# Reshaping a nanobody against a PBP domain-containing protein

Our target is a PBP domain-containing protein from a BD1-7 clade bacterium, possibly just one domain of it: MQWIKVISLSLIVGLSMIPSAYANVVVVTHPDNKNMVDLVEIRRMFLGKTKTWDDGSKVQPADLDAGQPGRDTFLKQVVRKSESSLNSYWARMLFSSKGKPPRQFVSPMAMQEWLIKTPGAIGYVDQADLNPSVKVLLVLE

Our starting binder is a nanobody of 112 residues: EVQLVESGGGLVQAGGSLRLSCVASGITSNLYSMAWYRQPPGNERDWVATILRDLTNYADSVKGRFTVSRDNAKNTLYLQMNSLEPEDTATYYCWDFEKKIWGQGTLVTVSS

Backbone model:
């Protein structure tokens, strides 16, 4: 009986479970937000330099914890700061009482659950994590 | 030069169906990152649906009634609209996230 050969075939089947890296990062907002914005204005919102939408409502930026999918891409393409530079930026802003960093979320799911309850919210997620109820403002990359 | 051209709009009675098309001219690539918007008479442009490759999401007001799809062979984006209501009356636009262009619009009128 070829029992050893059956075990070997089982080990081979387990090697192809890595999903494709085809996802983009998307900038997302509340589904009723009618504003259109570009990369420059989104950057200003995430650096605390723009605090209102064109309709006068409050911008409420949302961020992901370090290590979450999509964060590195967002920092590189939108904020244009490394993790350390961004930490230094917000340390200076907090010390001078000129602003506070975006609210941080432990997961894309937690961010988007808050976002659909918050009319002025803006956030970002890896496309693979996109909630079916959020509006996409921009597709990165 | 790249253009998006919507078609398939018209007058339909409540409860009816329409299928809108958005055809891209001058584009050799796919329509992977697209959205449908609509502008009711006298109102702002509202988001309807988004398609990102195979992912779709919809505004609450159209969920279960509208379906966005794409035919890559025809370079065409579709919006299937079922169970139409008078509140669906609007000019419908397609939007390309990558090219950052709007279509010209197609008018849908739903009579009661």
């Amino acid at each position: 009986m070829q029992w050893i050969k059956v075990i070997s075939l089982s080990l081979i089947v387990g090697l192809s479970m890595i999903p494709s890296a085809y996802a983009n990062v998307v900038v997302v907002t509340h589904p009723d937000n009618k504003n259109m914005v570009d990369l420059v204005e989104i950057r200003r919102m995430f650096l605390g330099k723009t605090k209102t939408w064109d309709d006068g409502s409050k911008v409420q930026p949302a961020d992901l914890d370090a290590g979450q999918p999509g964060r590195d891409t967002f920092l590189k393409q939108v904020v244009r700061k490394s993790e350390s530079s961004l930490n230094s930026y917000w340390a200076r802003m907090l010390f001078s009482s000129k602003g506070k960093p975006p609210r941080q979320f432990v997961s894309p799911m937690a961010m988007q659950e808050w976002l659909i309850k918050t009319p002025g919210a803006i956030g970002y997620v890896d496309q693979a994590d996109l909630n079916p109820s959020v509006k996409v403002l921009l597709v990165l990359e | 030069e790249v253009q998006l051209v919507e078609s398939g709009g018209g007058l339909v009675q409540a409860g009816g169906s329409l299928r809108l098309s958005c055809v891209a001219s001058g584009i050799t690539s796919n329509l992977y990152s697209m959205a449908w918007y609509r502008q009711p008479p006298g109102n702002e442009r509202d988001w309807v649906a988004t398609i990102l490759r195979d992912l779709t999401n919809y505004a609450d007001s159209v969920k279960g009634r509208f379906t966005v799809s794409r035919d890559n062979a025809k370079n065409t984006l579709y919006l299937q609209m079922n169970s139409l209501e008078p509140e669906d009356t609007a000019t419908y636009y397609c939007w390309d996230f990558e090219k950052k262009i709007w279509g010209q619009g197609t008018l849908v009128t739903v009579s009661s």

The site lies mostly near the target's C-terminus, where a loop from Q127 to V134 leads into a strand carrying K135, V136, L137 and V139. Target residues P31, K34 and M36 sit in another loop close by.

The binder meets this surface with both its framework and its binding loops, the CDRs. Framework D46 forms a salt bridge with target K34, while binder Y37 and W47 rest against target K135. CDR2 covers the loop beginning at target Q127, and F97 in CDR3 lies on target V136 and V139. Numbering runs sequentially along each chain and follows no antibody scheme.

At each step we compare a mutation with the baseline, the best design so far. Every structure and every change in binding here is computed, not measured.

## Step 1: L52R

L52R in the binder is predicted to weaken binding greatly. This CDR2 leucine rests against target Q127 and also hydrogen-bonds to it through its own backbone. With arginine, the binder can no longer be placed reliably. Target V26, L130 and V136 are nearby, so a long, charged side chain probably suits these oily surroundings poorly. We keep the leucine.

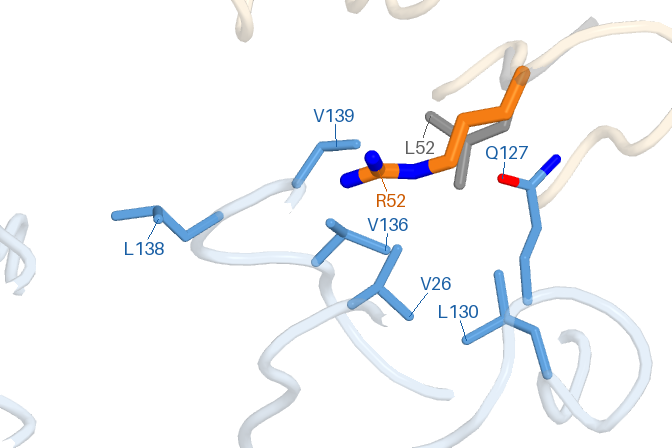
L52R laid onto the earlier pose, with the old side chain gray, the new one orange, and target residues including V26, Q127, L130 and V136 blue. Throughout, dashed lines are the polar contacts of just the one model drawn; only those that persist from model to model count as bonds in the text.

## Step 2: S33R

With S33R, the binder is expected to hold the target far less firmly. The small CDR1 serine only grazes target V139, and the arginine variant has no dependable docking arrangement. My inference is crowding: a residue that contributes little may still have little room to grow. Serine stays.

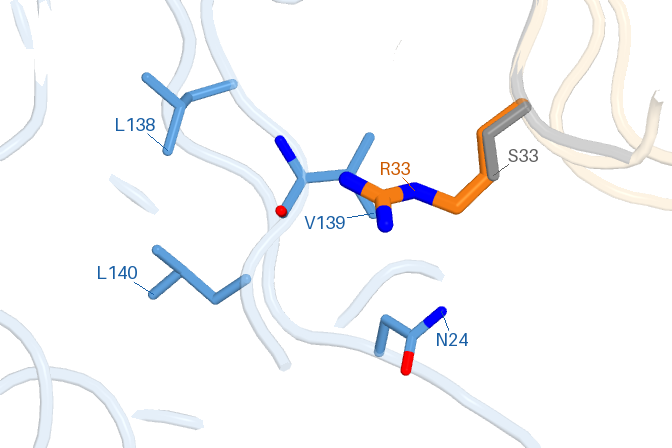
S33R laid onto the earlier pose, beside target N24, L138, V139 and L140.

## Step 3: F97Y

F97Y gives a predicted improvement on the baseline. Tyrosine preserves this CDR3 ring's packing against target V136 and V139, extends it to L137, and adds a hydrogen bond to the V136 backbone. That makes chemical sense, since even a hydrophobic strand has polar backbone groups for a hydroxyl to meet.

Elsewhere, binder W102 gains contact with target M36, binder E44 leaves target K34, and binder L52 loses its hydrogen bond to target Q127. We carry F97Y forward.

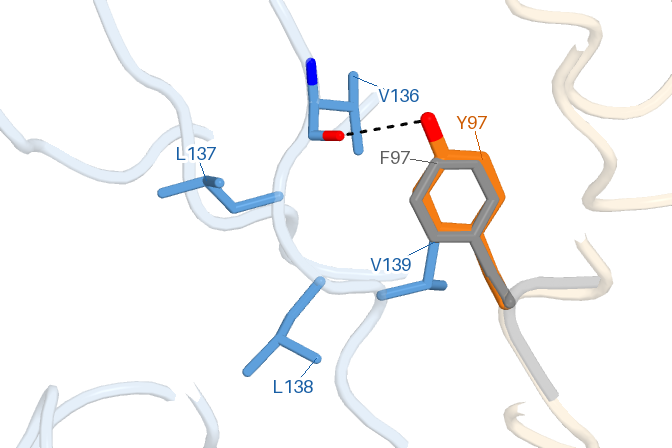
F97Y beside target V136, L137, L138 and V139.

## Step 4: Y97T

Y97T sharply weakens the computed binding. We give up the tyrosine that lies across the target strand and bonds to its backbone, and no credible complex emerges. Threonine also has a hydroxyl, but it is probably too short to reach the same partner or cover the same surface. Tyrosine remains.

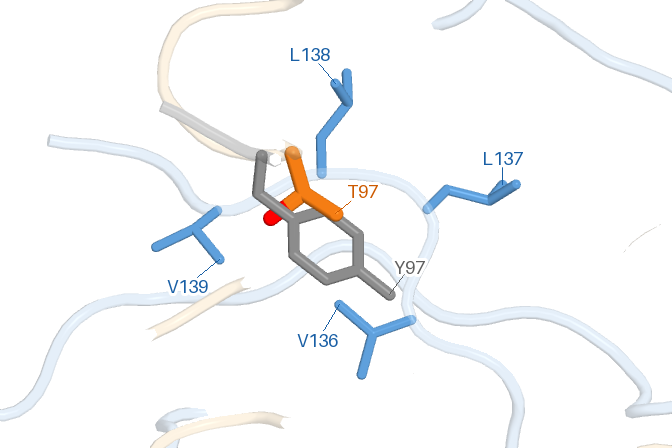
Y97T with target residues V136 through V139.

## Step 5: L52S

With L52S, the modelled hold on the target is far looser. Leucine leans on target Q127 in the baseline, whereas serine leaves the binder's position uncertain. A small polar residue now joins a large charged one in faring badly, which suggests that leucine's nonpolar bulk is itself useful. We retain it.

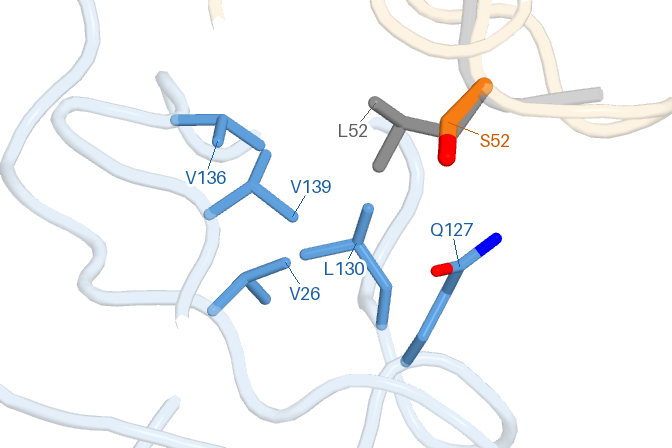
L52S laid onto the earlier pose, among target V26, Q127, L130, V136 and V139.

## Step 6: L55W

L55W is a large predicted regression from the baseline. At this point the CDR2 leucine has no persistent contact with the target, yet tryptophan leaves us without a trustworthy pose. The contacts don't explain this, though the big indole ring might disturb how the loop sits. The baseline stands.

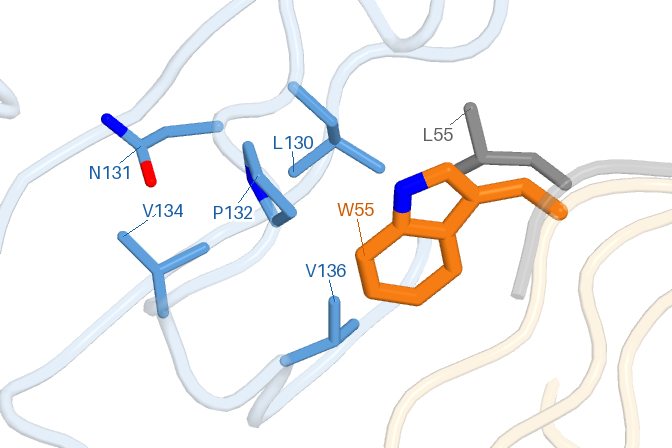
L55W near target L130, N131, P132, V134 and V136.

## Step 7: Y97W

Y97W in the binder is expected to weaken binding severely. Tryptophan is aromatic and can donate a hydrogen bond, but tyrosine's fit along target V136, L137 and V139 gives way to an unresolved pose. Presumably the larger ring, with its donor in a different place, cannot reproduce that geometry. We stay with tyrosine.

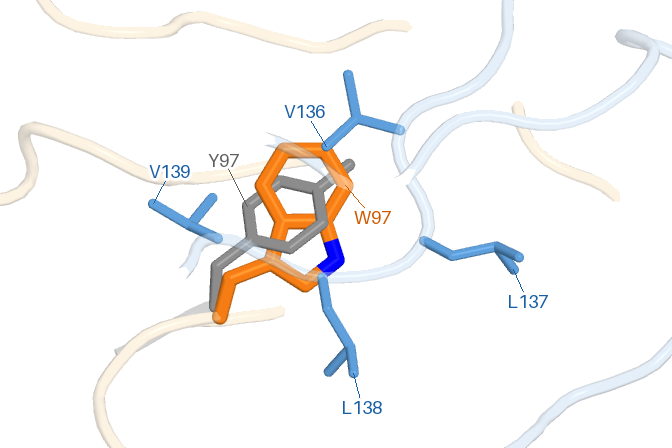
Y97W laid onto the earlier pose, alongside target V136 through V139.

## Step 8: K100R

With K100R, the binder is predicted to hold the target about as firmly as before. This CDR3 lysine brushes target L138, and arginine brushes target L39 as well. The charge is conserved and the contact remains marginal, which likely explains the indifference. Lysine stays.

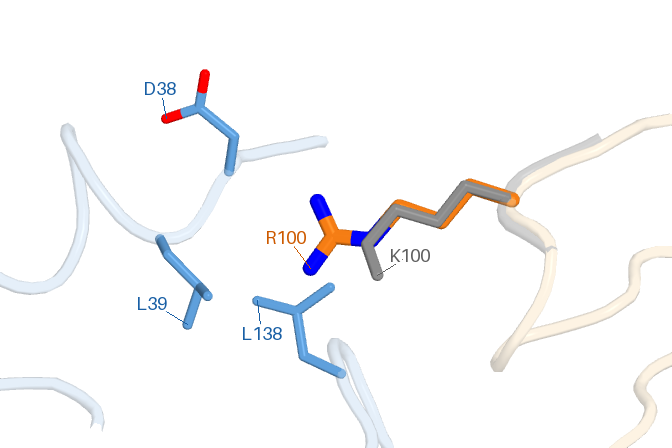
K100R near target D38, L39 and L138.

## Step 9: Y97H

For Y97H, the computed result falls far below the baseline. Histidine offers a ring and hydrogen-bonding groups, but the binder finds no convincing placement. Being smaller and more polar than tyrosine, it may both miss the target's V136 backbone and pack poorly against the neighbouring hydrophobic side chains. We set it aside.

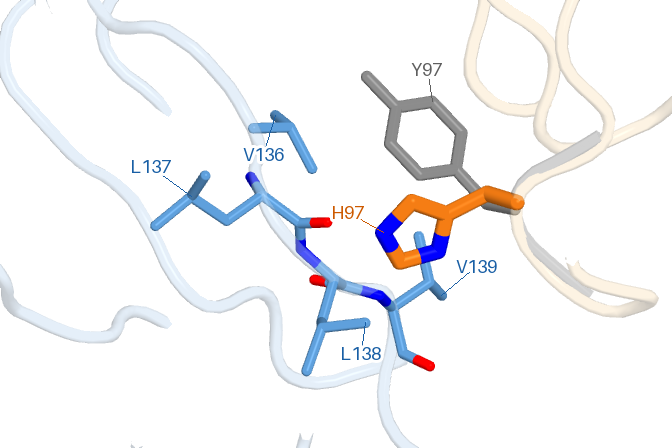
Y97H laid onto the earlier pose, next to target V136 through V139.

## Step 10: N57H

N57H greatly weakens predicted binding. This CDR2 asparagine nestles against target L130 and P132 and hydrogen-bonds to the backbone of target N131 and V134. With histidine, we get no reliable complex. A rigid ring is plausibly too bulky for so close an approach to the loop, and we do not adopt it.

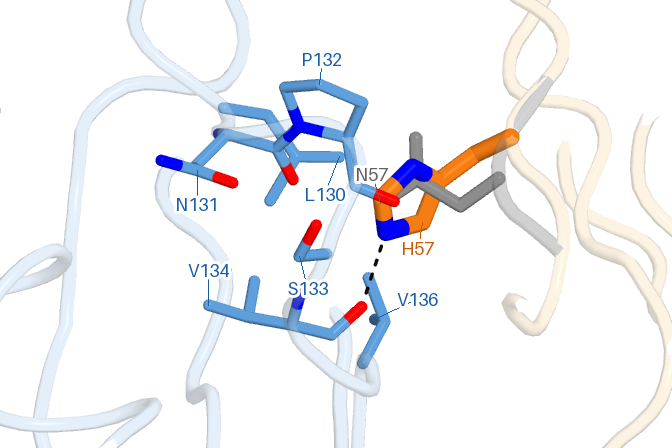
N57H beside target L130 through V134 and V136.

## Step 11: N57S

With N57S, the binder is expected to hold the target more firmly. Serine keeps the contact with target P132 and the bond to the V134 backbone, while letting go of target L130 and N131. Meanwhile, binder Y58 gains a backbone-to-backbone hydrogen bond with target P132, and binder L55 settles against target A128, although binder W102 leaves target M36.

Notice that the mutated residue touches less while its neighbours touch more. The smaller side chain may let CDR2 seat itself more closely. Our baseline becomes F97Y+N57S.

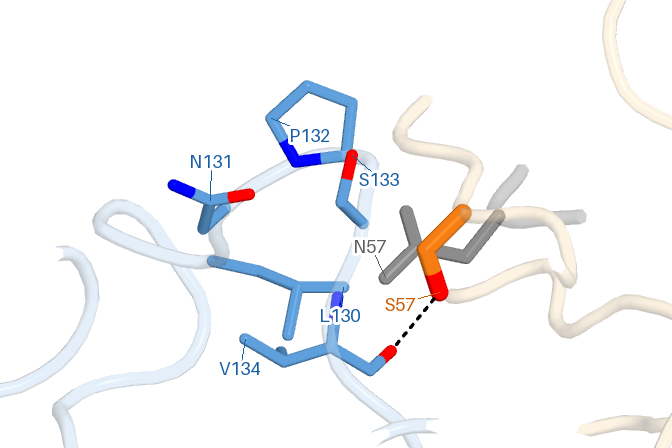
N57S beside target L130, N131, P132, S133 and V134.

## Step 12: E98K

E98K comes out as a predicted gain over the baseline. The CDR3 glutamate has no lasting target contact, and lysine only skims target N24, V139 and L140. Such light touches hardly explain the result. Reversing the charge might help the overall electrostatics or the shape of the loop, but that is conjecture. We continue with F97Y+N57S+E98K.

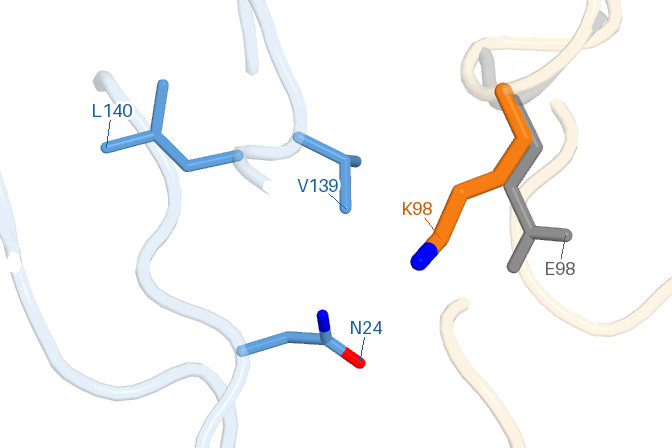
E98K near target N24, V139 and L140.

## Step 13: L55F

L55F in the binder weakens the modelled binding. Leucine lies against target Q127 and A128, whereas phenylalanine moves along to L130, N131 and P132. Binder Y37 picks up target M36, but binder W47 loses target P31 and V134, and binder S57 loses its bond to the V134 backbone. The ring seems to win its contacts by displacing useful ones elsewhere. We keep leucine.

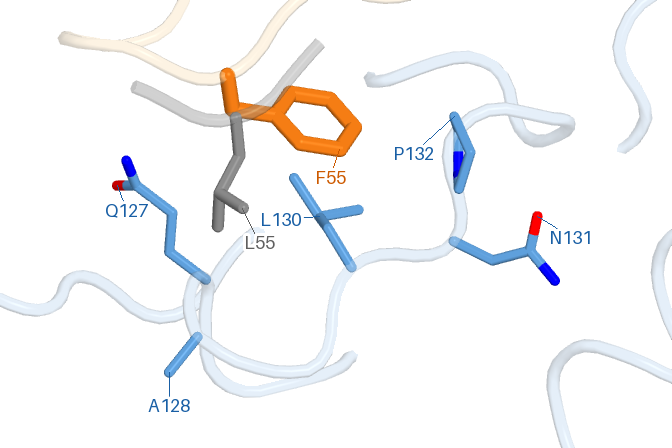
L55F with target Q127, A128, L130, N131 and P132.

## Step 14: Y58L

With Y58L, the predicted grip on the target is about the same. This CDR2 position hydrogen-bonds to target P132 backbone to backbone, and leucine preserves that bond. The aromatic ring appears to add little here. With no gain, tyrosine stays in the baseline.

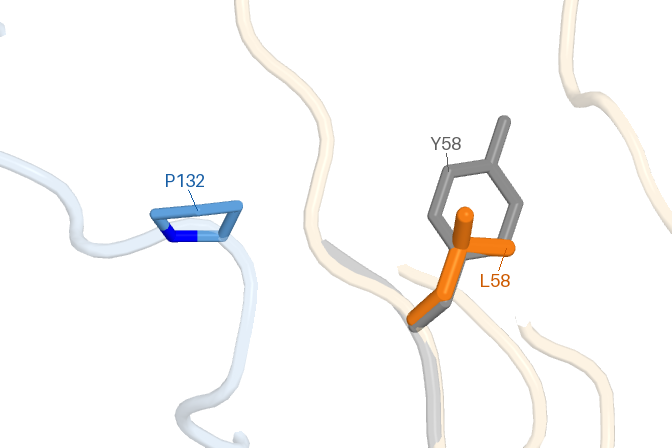
Y58L beside target P132.

## Step 15: Y97T

Y97T, now in the presence of N57S+E98K, is a steep predicted drop from the baseline. Tyrosine here still bonds to the target's V136 backbone and covers V136 and V139, and threonine again yields no settled pose. The gains elsewhere apparently cannot make up for losing it, so we keep tyrosine.

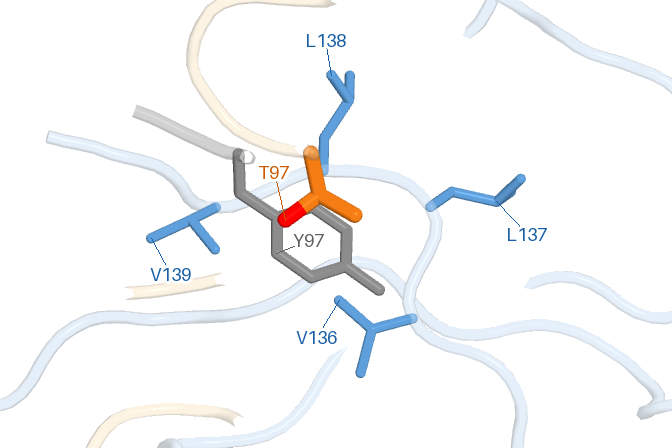
Y97T alongside target V136, L137, L138 and V139.

## Step 16: L52F

L52F is computed to weaken binding drastically. We trade leucine's contact with target Q127 for a binder that cannot be positioned with confidence. Phenylalanine is hydrophobic too, so oiliness alone seems insufficient. Together with arginine and serine, it points to a need for leucine's particular size and shape. The baseline is unchanged.

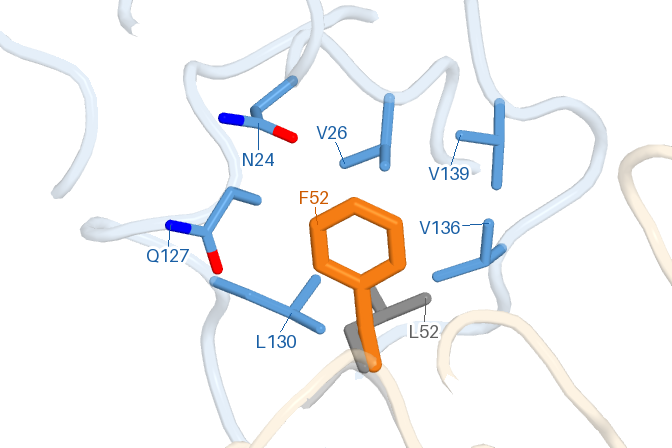
L52F laid onto the earlier pose, among target residues including V26, Q127, L130 and V136.

## Step 17: Y58M

With Y58M, the binder is expected to hold on about as firmly as the baseline. Flexible methionine keeps the main-chain hydrogen bond to target P132, just as branched leucine does. That fits a contact that depends little on side-chain shape. We leave tyrosine in place.

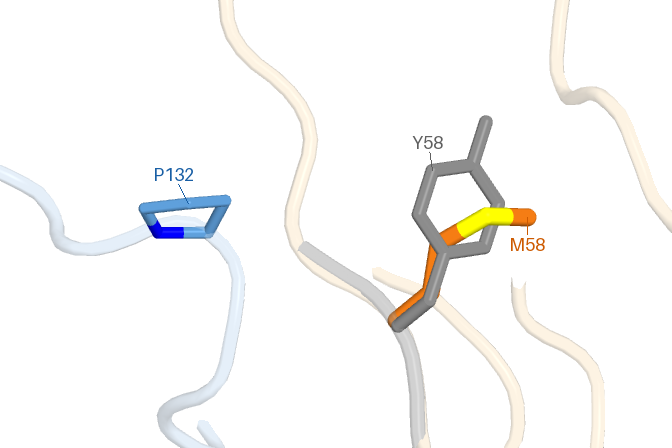
Y58M next to target P132.

## Step 18: Y58D

Y58D brings essentially no predicted change from the baseline. Even with a negatively charged side chain, the backbone bond to target P132 survives. Binder K63 also gains a hydrogen bond to that proline's backbone, with no evident benefit, so an added contact need not mean a better design. Tyrosine is retained.

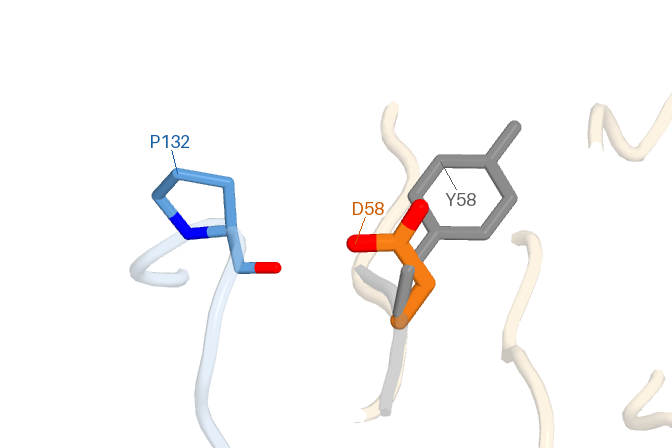
Y58D with target P132.

## The resulting design

The best design overall carries N57S+F97Y+E98K, and it is predicted to bind far better than the starting nanobody, with a confidently modelled interface.

Here is its sequence: EVQLVESGGGLVQAGGSLRLSCVASGITSNLYSMAWYRQPPGNERDWVATILRDLTSYADSVKGRFTVSRDNAKNTLYLQMNSLEPEDTATYYCWDYKKKIWGQGTLVTVSS

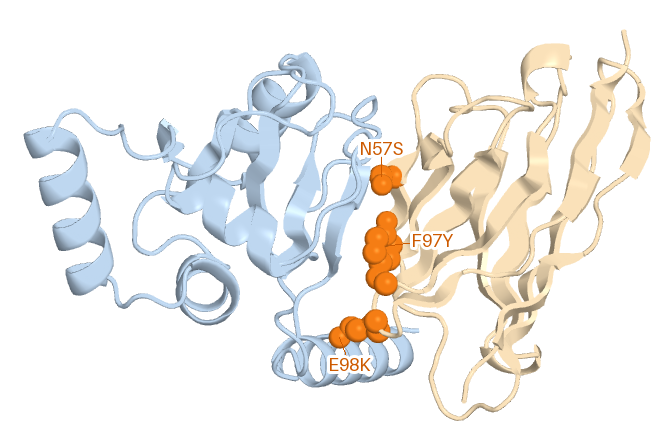
The whole final complex, with the target pale blue, the binder pale orange, and the side chains changed by N57S+F97Y+E98K as orange spheres.

## What this target wants from a binder

The predictions favor a binder that hydrogen-bonds to the target's backbone while fitting closely against its hydrophobic side chains. Tyrosine at binder position 97 does both on the strand around target V136 and V139. Phenylalanine serves less well, and threonine, histidine and tryptophan far less well.

Along the target loop, they favor modestly sized CDR2 residues: leucine at 52 against target Q127, leucine at 55 against target Q127 and A128, and serine at 57 bonded to the backbone of target V134. Binder position 58 works through its main chain and tolerates every replacement tried. At the fringe of CDR3, lysine is preferred to glutamate at 98, while lysine and arginine do about equally well at 100.

The rest of the modelled interface is untested by mutation. Binder D46 pairs with target K34, binder Y37 and W47 meet target K135, binder T50 rests on target V136, and binder K63 bonds to target S133.

The changes to avoid, on these predictions, are arginine at binder position 33, large rings at 55, histidine at 57, and any of the tested departures from L52 or Y97.